Target: nuclear transport factor 2 family protein from Micrococcaceae.

Target sequence: MATAGGAATVHKAGHASPAAEEEVRRAEERRFAALVNEDIDTFDELCDDRFIYTHSTGHRDSKSSFSAACRSGLIRYHRIEATAEQIVLAGDCAVVTGSMEAELSVSGAPRTVRNLSTSVWVREAGAWKLLASQLTAAQA

Starting minibinder: SENPFVIMHFRIKRVIREMGDAVHAPDAFEIARRALLAFAREKGIAGLFDEEDLDEVIRYLVEEARK

All structures and binding outcomes here are computational predictions, not measurements.

## F5Y + E56F

Replacing two binder residues, F5Y + E56F, gives a predicted loss against the starting design. Originally, F5 in helix 1 rests against target H59, and E56 in helix 3 forms a salt bridge with target R111. The variant cannot be placed reliably on the target, and neither replacement can be blamed alone.

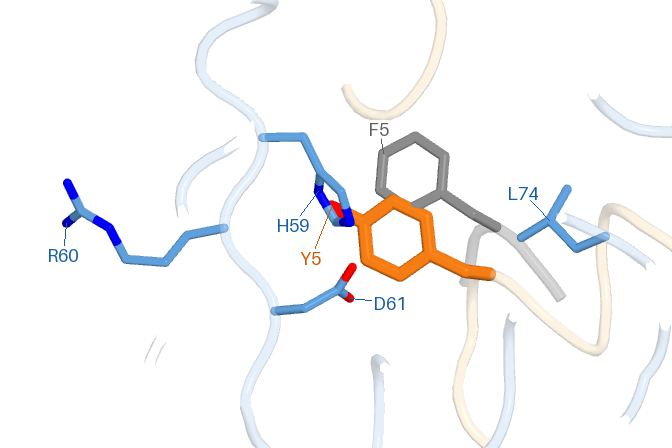
F5Y is overlaid on the earlier pose near target H59, R60, D61 and L74, with the old side chain gray, the new one orange and target residues blue. Dashes in these pictures mark polar contacts in a single prediction; some don't hold up in repeat predictions, and the text doesn't count them.

## F10Y

F10Y brings a predicted loss. In helix 1 of the binder, F10 lies against target S72. Tyrosine adds only a hydroxyl, yet the binding pose becomes uncertain, perhaps because this site accommodates a longer, more polar ring poorly.

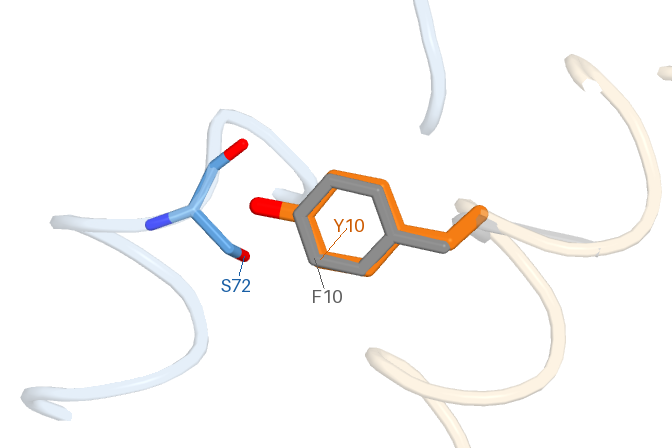
F10Y is overlaid on the earlier pose beside target S72.

## V6I + D53P

The variant V6I + D53P shows a predicted loss. Binder V6 nestles among target A68, A69, S72 and L74, while binder D53 pairs with the charge of target R111. No dependable pose remains afterward. Isoleucine could crowd its site, or proline could disturb helix 3, but the effects are not separated.

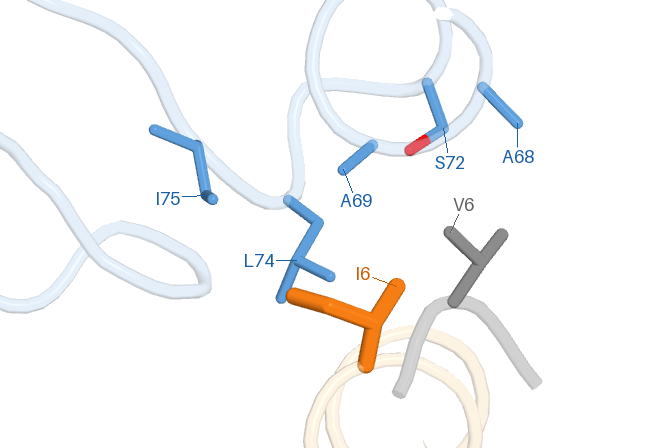
V6I is superimposed on the earlier pose among target A68, A69, S72 and L74.

## F5T

For F5T, the result is a predicted loss. The binder gives up the ring that meets target H59, and its placement becomes unclear. Threonine is short and less favorable in helices, so it may supply neither the reach nor the local structure of phenylalanine.

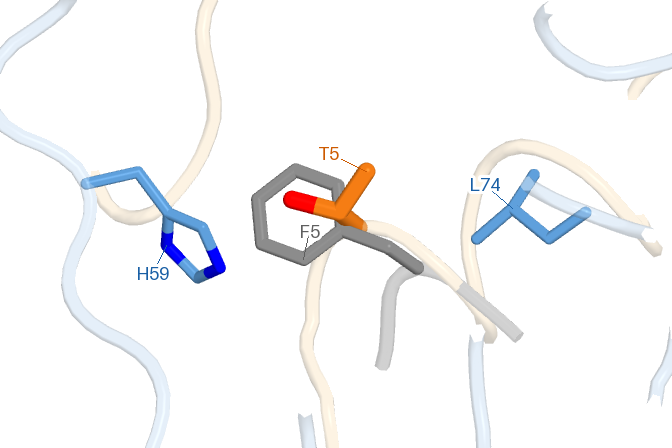
F5T is shown with target H59 and L74.

## N3R + F10L

Together, N3R + F10L produce a predicted loss. N3, in a binder loop, hydrogen bonds to target D61 and the backbone of target S65, and binder F10 touches target S72. The variant has no trustworthy pose. Arginine may be too long for those bonds, or leucine a poor substitute for the ring.

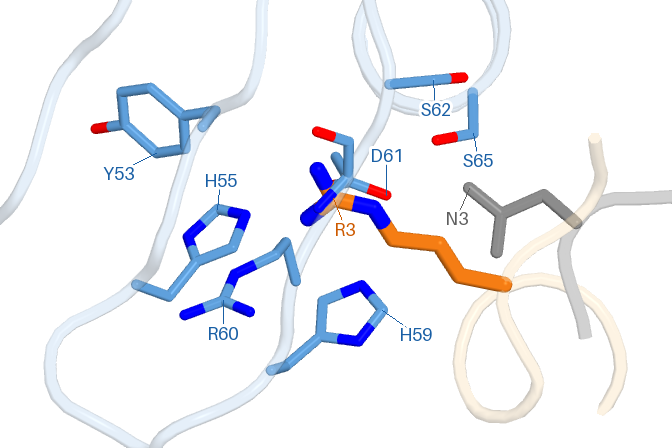
N3R is overlaid on the earlier pose near target H59, D61, S62 and S65.

## Y60L

A predicted loss follows Y60L. From helix 3, binder Y60 lies along target G108, A109 and P110, whereas the leucine variant has no well-defined position. A flat ring plausibly covers this stretch of small residues and proline better than a branched side chain.

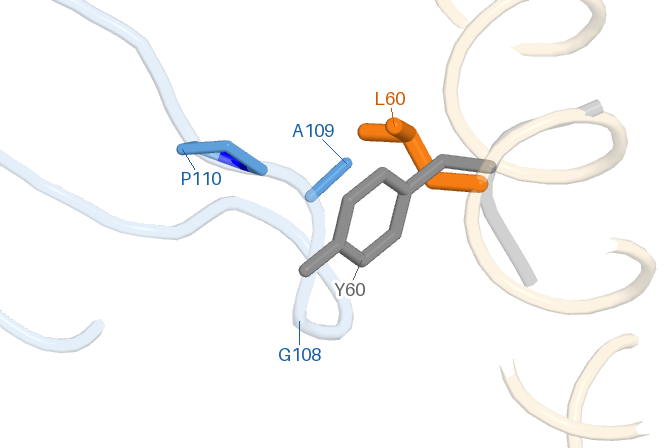
Y60L is laid onto the earlier pose beside target G108, A109 and P110.

## Y60W

Y60W also gives a predicted loss. Tryptophan keeps an aromatic ring where tyrosine meets target G108, A109 and P110, but the complex is no longer modelled with confidence. Taken with Y60L, this suggests that tyrosine's particular size or its hydroxyl matters.

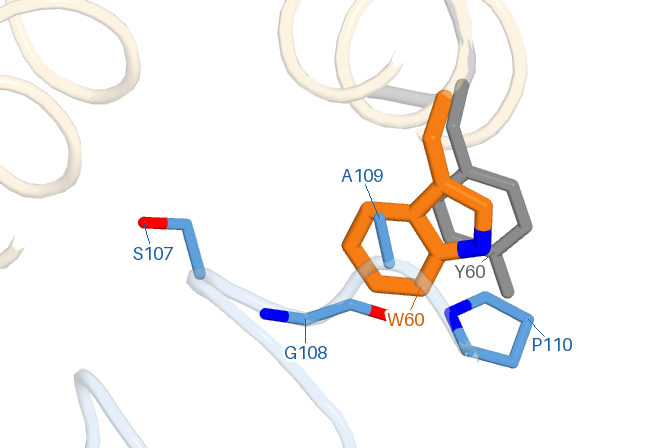
Y60W is laid onto the earlier pose beside target S107 through P110.

## V57L

With V57L, the design takes a predicted loss. Binder V57 in helix 3 touches target A109, and leucine leaves the pose unresolved. Leucine branches farther from the backbone than valine, a shape that may fit poorly here. The starting sequence remains the best design so far.

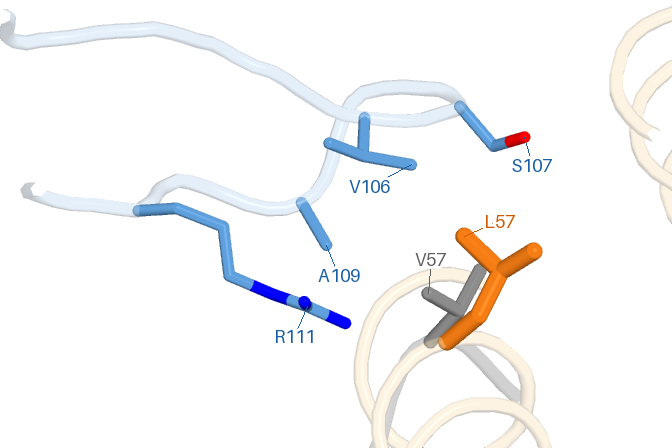
V57L is superimposed on the earlier pose near target V106, S107, A109 and R111.

## D53F + L61R

D53F + L61R yields a large predicted gain. In helix 3, binder position 53 trades its salt bridge with target R111 for packing against target V106 and R111. Binder L61 only grazes target S107, whereas R61 hydrogen bonds to its backbone. Meanwhile, binder V57 loses its packing against target A109.

A phenyl ring can cover both valine and the broad side of arginine, and a long hydrogen bond donor can reach an exposed loop backbone. Either or both may explain the gain. Both replacements are carried forward in the best design so far.

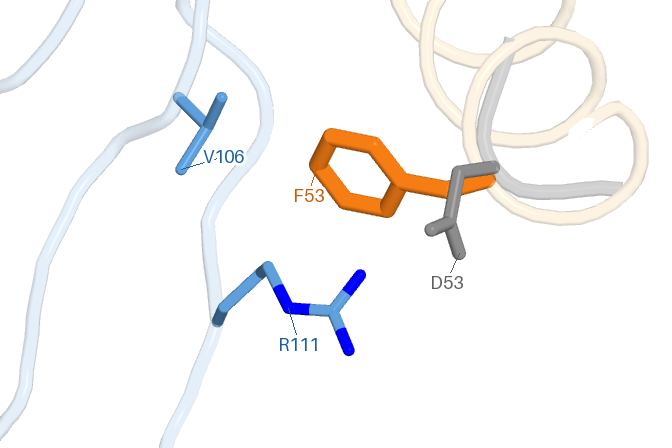
D53F is shown with target V106 and R111.

## F53L + R61K

Against that new design, F53L + R61K is a predicted loss. Binder L53 still meets target R111 but no longer V106, and binder K61 merely brushes target S107, without the backbone hydrogen bond. Binder V57 regains its contact with target A109, apparently too little to compensate. Both replacements preserve general chemistry, so reach and shape probably matter.

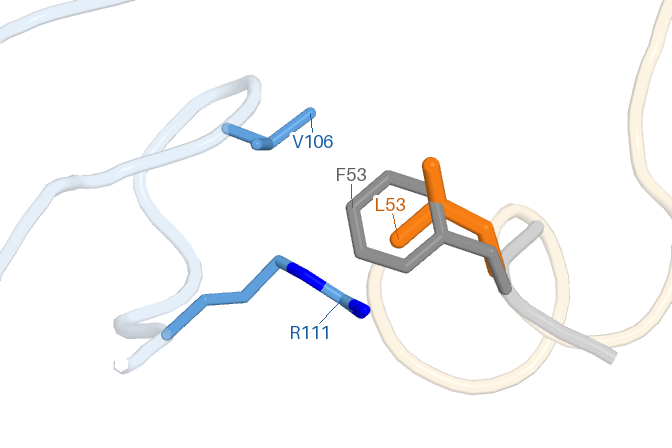
F53L appears beside target V106 and R111.

## N3E

N3E causes a large predicted loss. In the best design so far, binder N3 sits against target S65 and hydrogen bonds to its backbone. The variant finds no reliable pose. Glutamate's side chain cannot donate a hydrogen bond as asparagine's can, and nearby target D61 may repel it.

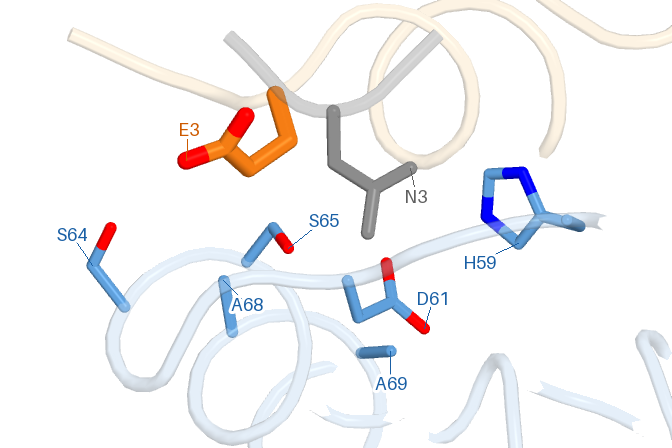
N3E is shown near target H59, D61, S64 and S65.

## F53Q

The replacement F53Q leads to a large predicted loss. It removes the binder ring that covers target V106 and R111, leaving the pose in doubt. Because binder R61 is retained, this variant shows that F53 matters in its own right, probably through its broad nonpolar surface.

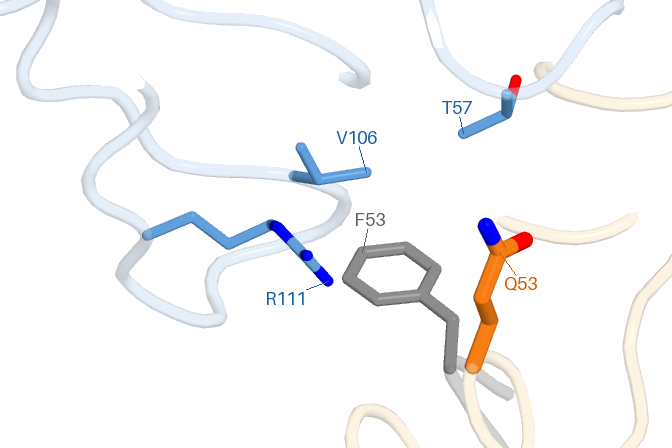
F53Q is overlaid on the earlier pose near target T57, V106 and R111.

## H9N

A large predicted loss comes with H9N. Binder H9 in helix 1 fits against target G73, L74 and S107 and hydrogen bonds to that serine, bridging two target loops. With asparagine, no convincing pose emerges. It can form hydrogen bonds but likely lacks the reach and ring surface to span the loops.

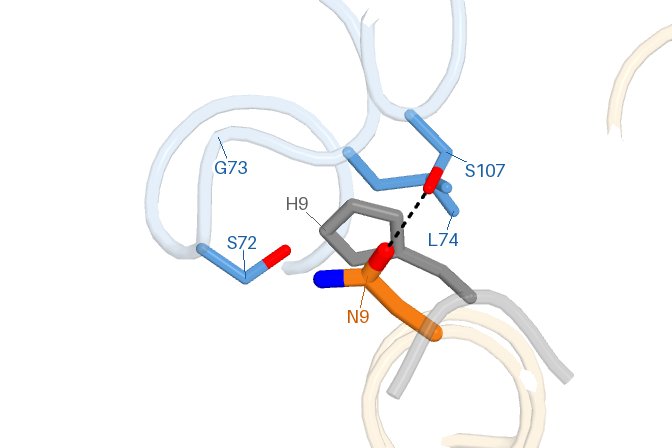
H9N appears among target S72, G73, L74 and S107.

## F53E + R61F

The pair F53E + R61F results in a large predicted loss. The binder gives up its ring against target V106 and R111 and its donor to the backbone of target S107, and cannot be positioned confidently. Glutamate could in principle pair with target R111, but that possibility does not rescue this variant.

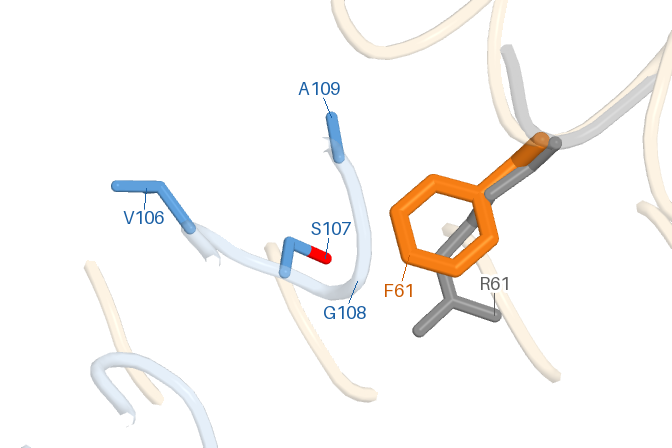
R61F is laid onto the earlier pose near target V106 through A109.

## V57I

V57I delivers a predicted gain. Binder V57 only skims target V106, S107 and A109, while I57 settles against target S107. Isoleucine adds a carbon but keeps valine's branching near the backbone, which may explain why it fares better than leucine, although V57L was made in the starting design. I57 joins F53 and R61 in the best design so far.

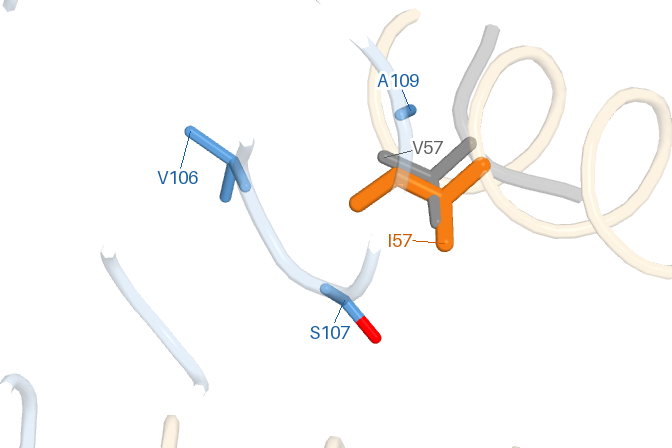
V57I is shown with target V106, S107 and A109.

## F53E + R61Y

For F53E + R61Y, the predicted loss is large. Beforehand, binder R61 hydrogen bonds to both the backbone and side chain of target S107, and binder F53 covers target V106 and R111. The variant's pose is uncertain. Since F53E accompanies both aromatic replacements at position 61, neither can be judged alone.

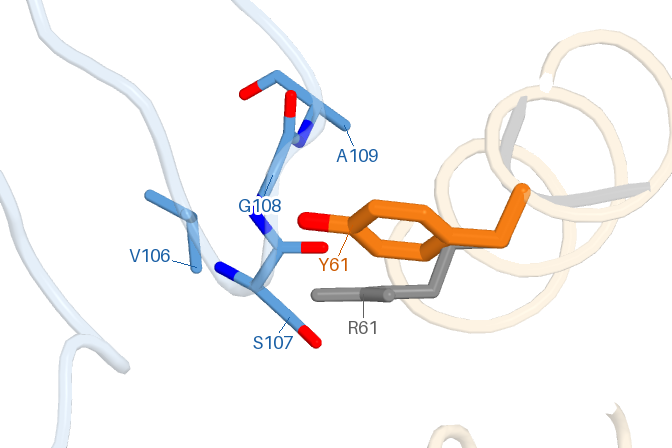
R61Y is superimposed on the earlier pose near target V106 through A109.

## E56Y

E56Y produces a predicted gain. Binder position 56 exchanges its salt bridge with target R111 for packing against target A109 and P110 and a hydrogen bond to that proline's backbone. Binder I57 also picks up contact with target A109.

A ring with a polar tip seems to suit this strand better than an acid does. The earlier E56F came with F5Y in a different design, so it does not isolate the hydroxyl's role. Y56 is carried forward.

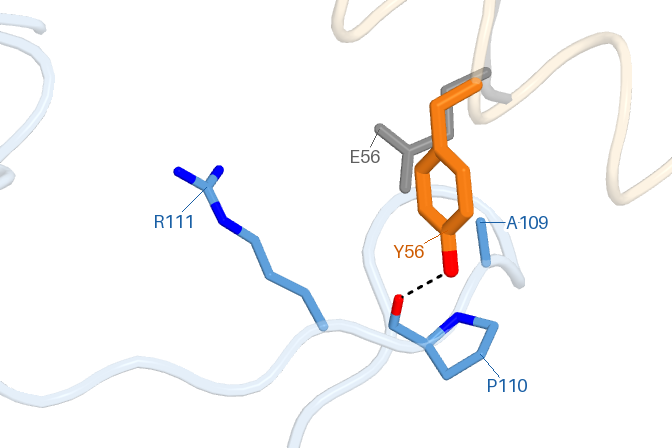
E56Y appears beside target A109, P110 and R111.

## Y56K

With Y56K comes a large predicted loss. The binder's packing against target A109 and P110 at this position disappears along with the backbone hydrogen bond, and K56 makes no lasting contact with the target. Its positive charge may also be unfavorable near target R111.

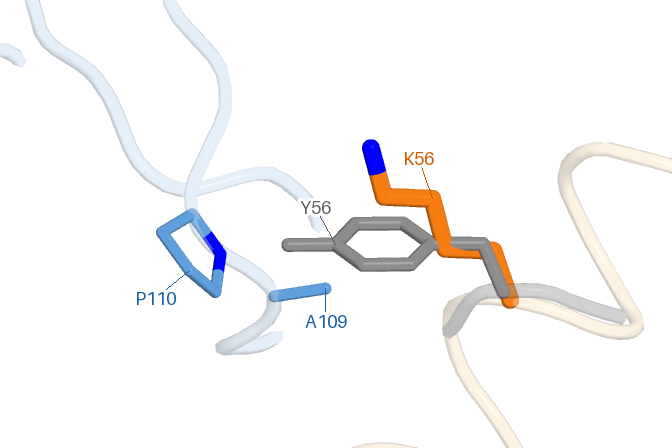
Y56K is shown with target A109 and P110.

## Final design

The best design overall carries D53F + E56Y + V57I + L61R, all in helix 3. It shows a large predicted gain over the start, and its interface is modelled with confidence.

Final sequence: SENPFVIMHFRIKRVIREMGDAVHAPDAFEIARRALLAFAREKGIAGLFDEEFLDYIIRYRVEEARK

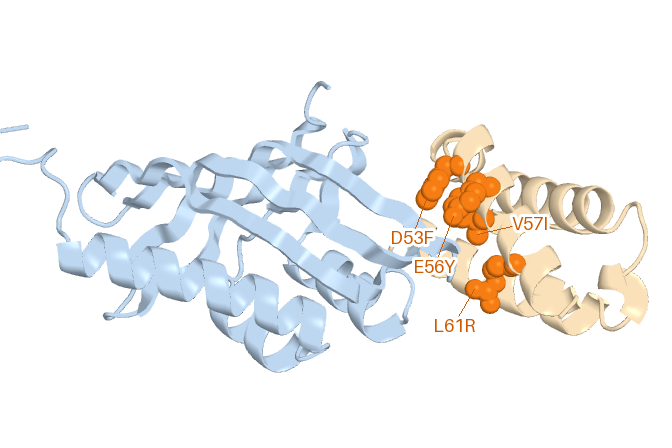
The final complex shows the target in pale blue and the binder in pale orange, with side chains that differ from the start as orange spheres.

## What the target wants

Along target V106 through R111, the predictions favor close packing and backbone hydrogen bonds over the original salt bridges. On the binder, that means phenylalanine at 53 for target V106 and R111, tyrosines at 56 and 60 for target A109 and P110, isoleucine at 57 for target S107 and A109, and arginine at 61 for the target S107 backbone. The contribution of binder R61 is never tested alone.

Around helix 1, they favor keeping the binder's original residues: the small amide N3 at target S65, the rings F5 and F10 at target H59 and S72, compact V6 at the target helix, and H9 between the target loops. The evidence for V6 comes only from a paired replacement.

The predictions argue against glutamate at binder position 3, threonine at 5, asparagine at 9, polar side chains at 53 and lysine at 56. Even similar residues need caution, as F10Y, V57L and Y60W each give a predicted loss in the starting design.